# Changes to a minibinder against a DUF3304 domain-containing protein

The target is a DUF3304 domain-containing protein from Enterobacterales.

Target sequence: MKLSDYPLLVACLAALLLLSGCDEPEQWSAGDLRGYNHTLEGINWFEVNDQGPGIIGGNSCCIGLPNKWRPGLKAHVVWEVDPNPHEKIARRKSGYGFENEAYARHAANYRRYSRTVDIPNYGDEKCGLTVHFLPCHQIKVTASCYAIQHPSHPIKEPFQQKEPAVCPQPDAERAQAEEKYEPKRKQG

Starting binder sequence: NYTLSAIEELMKDRGLEILEVEKDPNPNYYDVFVRDLDSGKIAMYKVFVKNGKARIASEKILD

This is the structural model for those sequences.
């Protein structure tokens, strides 16, 4: 073994060591997927980037995000709305489920929406992803670690907002394929 | 049945008695009718089940 051949090997090892700290693969971690419903409609379920479902008002695992924010991060949110969440649905006389025709009439008004939004810059500090459902089927997302009531929380919209008679933002109609819920459950 | 056992475990952990389970037309979703063992109230939960794990998507109080 010739010691004179080691300078090139040592230089290559040193260069490799210098490069390894700068070119680490992007690290991802899971966090809670939460939702806040600022509307008077019901949210039957929601999913983000094919992950979830999330939970309104609770903690749900999981949404994967990079540990460091980068431009171009998107949240593709898909959700189903019950426009009449307090409508009483007749139940079967025996058993506990809904009467099939009554449920079909109620569920015929369900609507599915989707939106893709940019995920706001969270630097290198994130606390899962929270989806805020707003009137006119608009959404905002945040990875903020502040509680909803904290002054530094980025979403300041009030709760219990009514749907306006006319929605001022056509994005809900242009940007989404609206799907009517079509119940396929038929019991004889 | 991995689906039913996942739902049973989820509801047991929450103190809920399963009364009826119905399949939703949306894939992997189920309408699960329960009685709250503490209050006696009846509710319907939409539950997502995948890979033997169940999670609640929404709740509808029926009582």

All structures and binding effects are computed rather than measured.

## K46->E

Binder K46 rests against target N44 and hydrogen-bonds to target Y103. Introducing K46->E greatly decreases predicted affinity. The candidate cannot be placed reliably on the target, which suggests that this site disfavors a shorter, negative side chain.

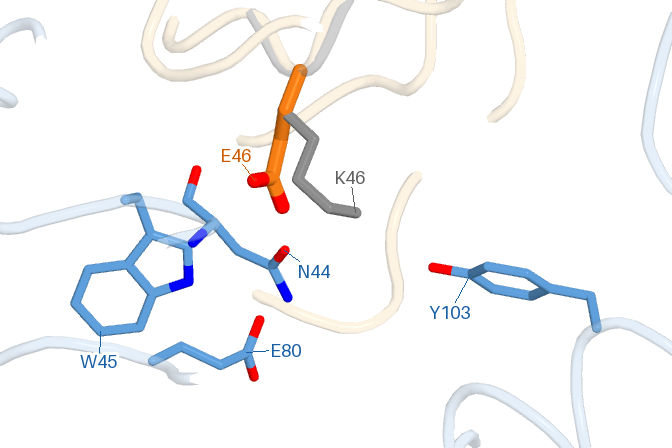
K46->E overlaid on the earlier pose, with the old side chain gray, the new one orange, and target N44, W45, E80 and Y103 blue. These views use one predicted model apiece and draw its polar contacts as dashes; the text counts only contacts that most of the models share.

## L19->I/K23->N

In the binder's first strand, L19 touches target Y96, while K23 has no stable partner. Once L19->I/K23->N is made, the predicted interaction is weakened. I19 still meets Y96, but binder E20 loses its hydrogen bonds to the target backbone, and binder F33 leaves Y96. Isoleucine's branching may disturb this patch, although neither change is isolated.

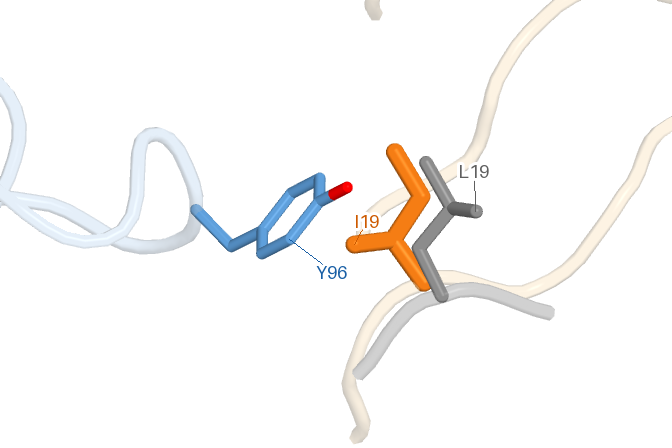
L19->I beside target Y96.

## E20->R/R35->D

Binder E20 forms a salt bridge with target R92 and hydrogen-bonds to the backbone of target Y96 and G97; binder R35 only grazes Y96. Reversing both charges severely hurts predicted binding. No dependable pose emerges, possibly because R20 repels R92 and cannot accept hydrogen bonds as glutamate does.

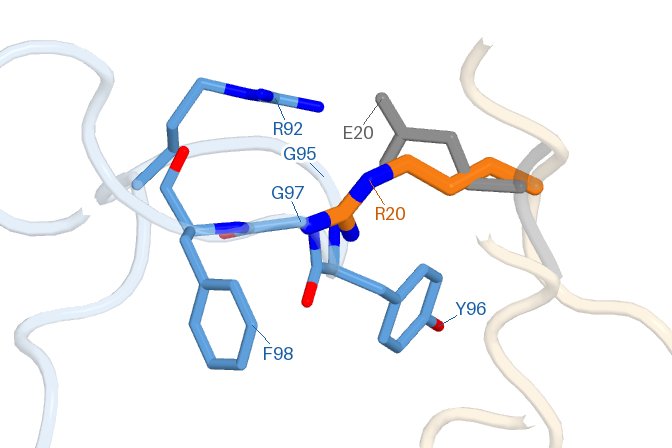
E20->R overlaid on the earlier pose, near target R92, Y96 and G97.

## S58->T/L62->Y

Binder S58 hydrogen-bonds to the backbone of target N44, and binder L62 lies against target R91 and F98. This candidate rates as a heavy loss for predicted binding. Y62 adds contact with target Y96, but T58 loses the N44 bond and binder K60 loses its bond to target P85. The added bulk may displace the binder's fourth strand.

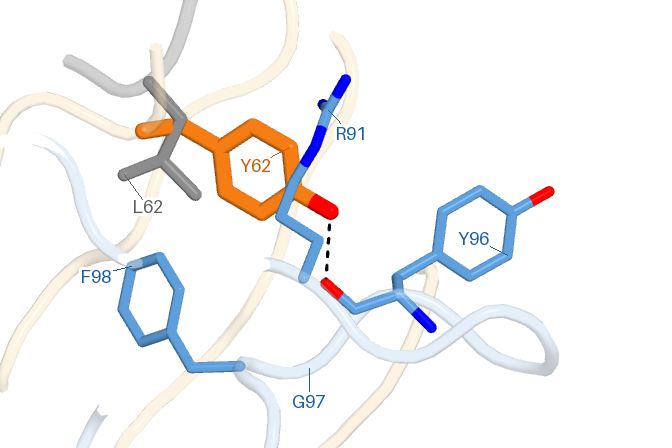
L62->Y among target R91, Y96, G97 and F98.

## L19->R/N26->A

Binder L19 contacts target Y96, and N26, in a binder loop, contacts target W45. Introducing L19->R/N26->A increases predicted affinity, making this candidate the current lead. Both contacts persist, and R19 adds a hydrogen bond to Y96, though binder E20 loses its own. Binder I42 now meets Y96, and binder D31 forms a salt bridge with target K184. These additions may explain the gain, which cannot be assigned to either change alone.

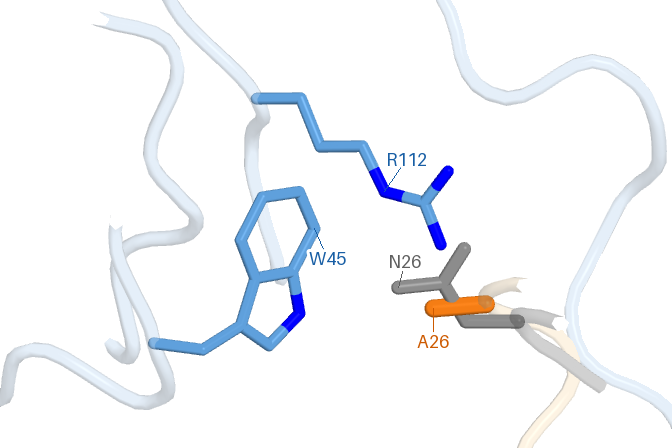
N26->A near target W45 and R112.

## E22->Y/F33->Y

Binder E22 pairs with target R92, while binder F33 nestles against target Y96, G97 and F98. Once both become tyrosine, the predicted interaction is badly undermined, with no reliable pose. Plausible causes include crowding by Y22 and the cost of burying a hydroxyl at Y33.

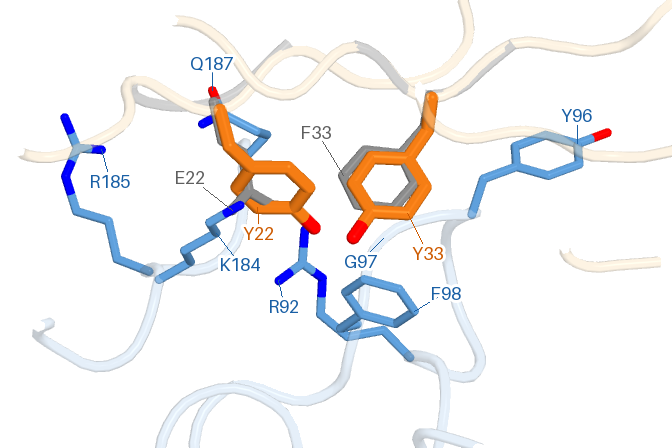
E22->Y/F33->Y overlaid on the earlier pose, near target R92, Y96, G97 and F98.

## V21->L/Y29->I

The backbone of binder V21 bonds to target Q187. Binder Y29 lies against target W45 and P53 and hydrogen-bonds to target E47. Together, these changes hurt predicted binding considerably. L21 merely brushes target G188, and I29 retains only W45. Loss of the tyrosine ring and hydroxyl is the likelier cause, though V21->L may contribute.

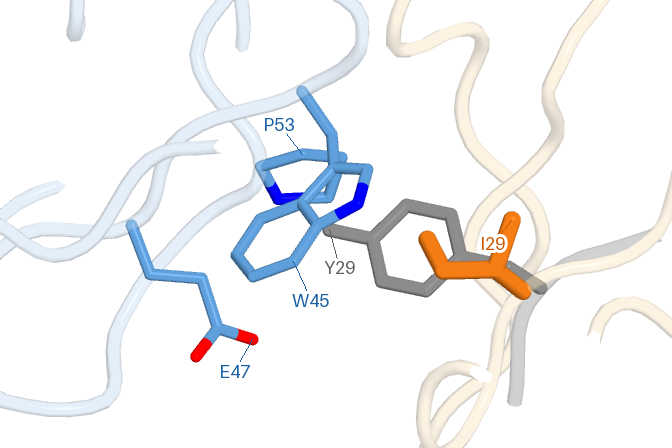
Y29->I beside target W45, E47 and P53.

## R19->Y

Binder R19 touches and hydrogen-bonds to target Y96. R19->Y counts as a major setback for predicted binding. Y19 keeps the contact without the bond, while binder E20 loses its bond to target G97 and binder F33 leaves Y96. Since leucine also lacks that side-chain bond, a poor fit of the rigid ring may be part of the cause.

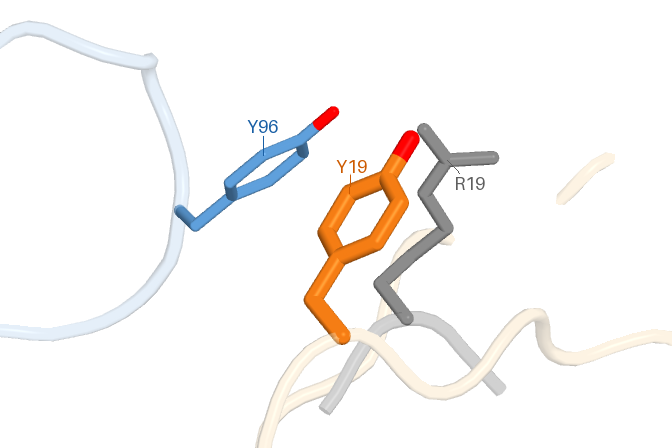
R19->Y beside target Y96.

## E22->Q/R55->E

Binder E22 forms a salt bridge with target R92, and binder R55 bonds to the backbone of target C61. Introducing E22->Q/R55->E sharply lowers predicted affinity, and the candidate finds no trustworthy pose. Glutamine cannot form the bridge and glutamate cannot donate the hydrogen bond, but this candidate does not separate the effects.

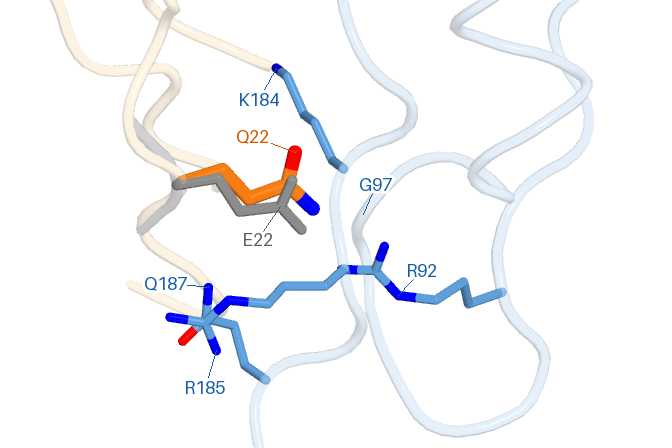
E22->Q overlaid on the earlier pose, near target R92, G97 and K184.

## V21->P/L62->K

Binder V21 makes a backbone hydrogen bond with target Q187, and binder L62 covers target R91 and F98. With V21->P/L62->K in place, the modelled interaction is greatly weakened and the pose is uncertain. Proline may disrupt the first strand, and lysine may be repelled by R91.

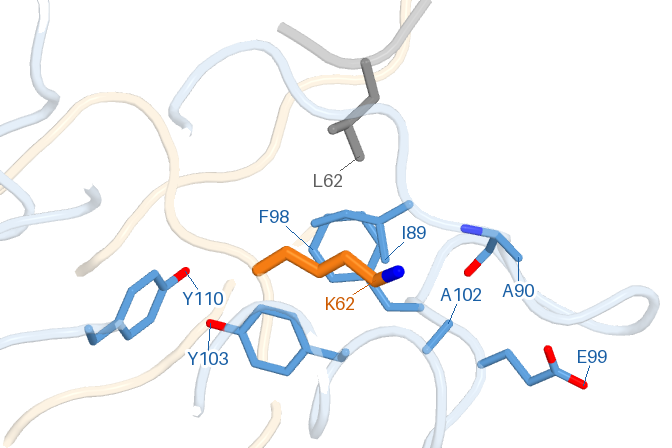
L62->K overlaid on the earlier pose, near target I89, F98 and Y103.

## R55->M/K60->E

In the binder's fourth strand, R55 and K60 hydrogen-bond to the target backbone at C61 and P85, respectively. This pair of changes strongly impairs predicted binding. No convincing pose remains, perhaps because neither new side chain can donate a hydrogen bond to a backbone carbonyl.

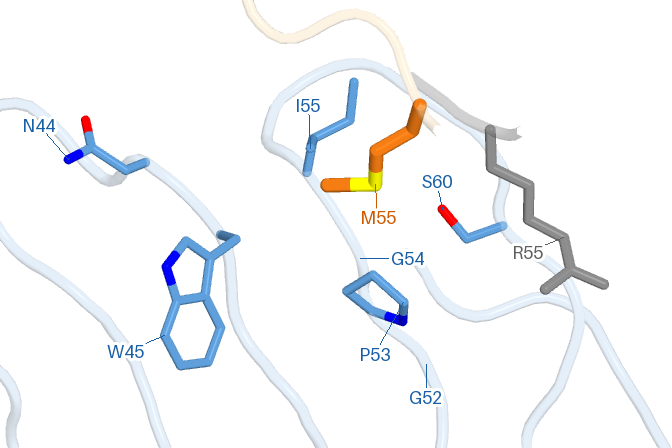
R55->M near target G52, P53, G54 and S60.

## K60->R

Besides bonding to target P85, binder K60 touches target F98. K60->R rates as a win for predicted binding and joins the current lead. R60 keeps the P85 bond and gains a salt bridge with target D82, a bond to the backbone of target E87 and contact with target I89. Its broad guanidinium group probably reaches acceptors that lysine cannot engage together.

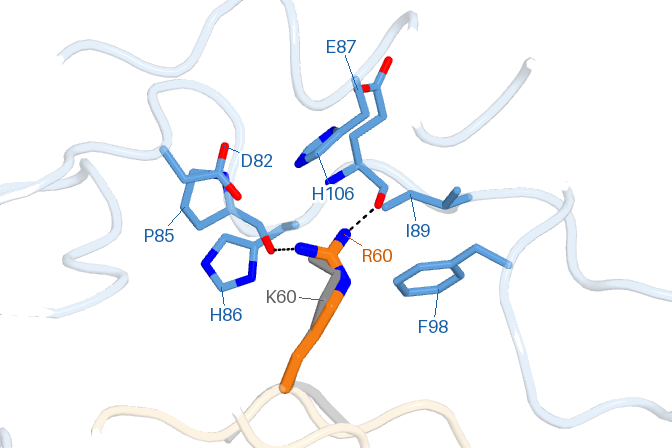
K60->R among target D82, P85, E87 and I89.

## E22->Q

Binder E22 still pairs with target R92. Introducing E22->Q alone leaves predicted affinity about the same, and the change is not kept. Q22 only skims target R92, G97 and F98, so the salt bridge appears dispensable here. This points to R55->E as the main liability in E22->Q/R55->E, although that candidate lacks R60.

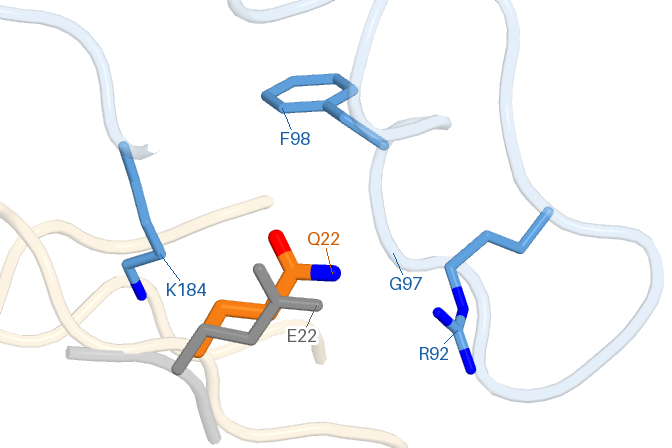
E22->Q near target R92, G97, F98 and K184.

## E22->D/K46->R

Binder E22 engages target R92, and binder K46 contacts target N44 and Y103. Once E22->D/K46->R is made, the predicted interaction is strengthened, and both changes enter the current lead. D22 preserves the salt bridge, while R46 hydrogen-bonds to target N44, Y103 and Y110. This wider network is a plausible source of the gain, but neither change is tested alone.

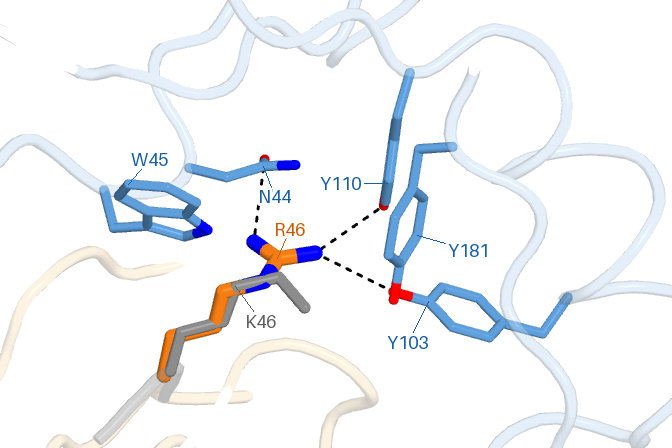
K46->R among target N44, Y103 and Y110.

## I42->T/A57->G

Binder I42 touches target Y96, and binder A57 sits against target W45 and P53. This candidate amounts to a large loss for predicted binding. T42 has no lasting contact, G57 makes only glancing ones, and binder Y29 loses its bond to target E47. Both changes remove nonpolar surface, and glycine may also loosen the strand, so either could be responsible.

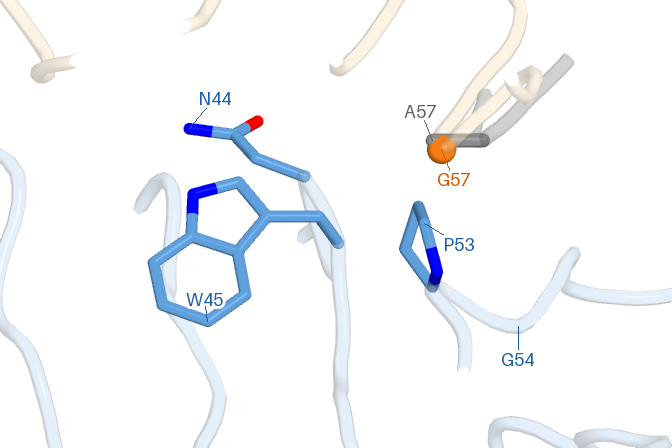
A57->G near target N44, W45, P53 and G54.

## L19->R/E22->D/N26->A/K46->R/K60->R

The best design overall carries these changes. It has a confidently modelled interface and is predicted to bind far better than the starting binder.

Final binder sequence: NYTLSAIEELMKDRGLEIREVDKDPAPNYYDVFVRDLDSGKIAMYRVFVKNGKARIASERILD

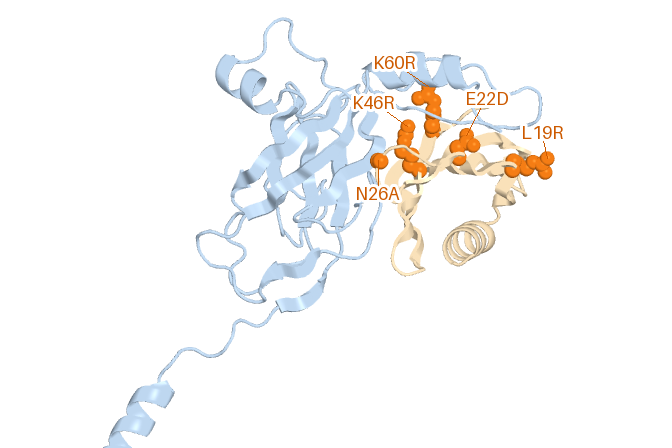
The final complex, with the target pale blue, the binder pale orange, and side chains that differ from the start as orange spheres.

## What the target wants from a binder

The predictions favor long, positive hydrogen-bond donors at binder positions 46, 55 and 60. Arginine at 60, facing target D82 and the neighboring loop backbone, has the most direct support. Binder R46 suits target N44, Y103 and Y110, and binder R55 reaches the backbone of target C61.

Around target Y96 and F98, the favored binder has a flexible R19 and nonpolar F33, I42, M44 and L62. Around target N44, W45 and P53, it has aromatic Y29 and F48 with small A26, A57 and S58. M44 and F48 are never varied, and most of the others change only in pairs. Near target R92, an acidic binder residue appears useful at 20, whereas 22 accepts glutamate, aspartate or glutamine.

The predictions disfavor glutamate at binder position 46 and tyrosine at 19. Less directly, paired changes argue against reversing the charge at 20, 55 or 60, enlarging the residues at 33, 58 or 62, removing nonpolar surface at 29, 42 or 57, and placing proline in the first strand.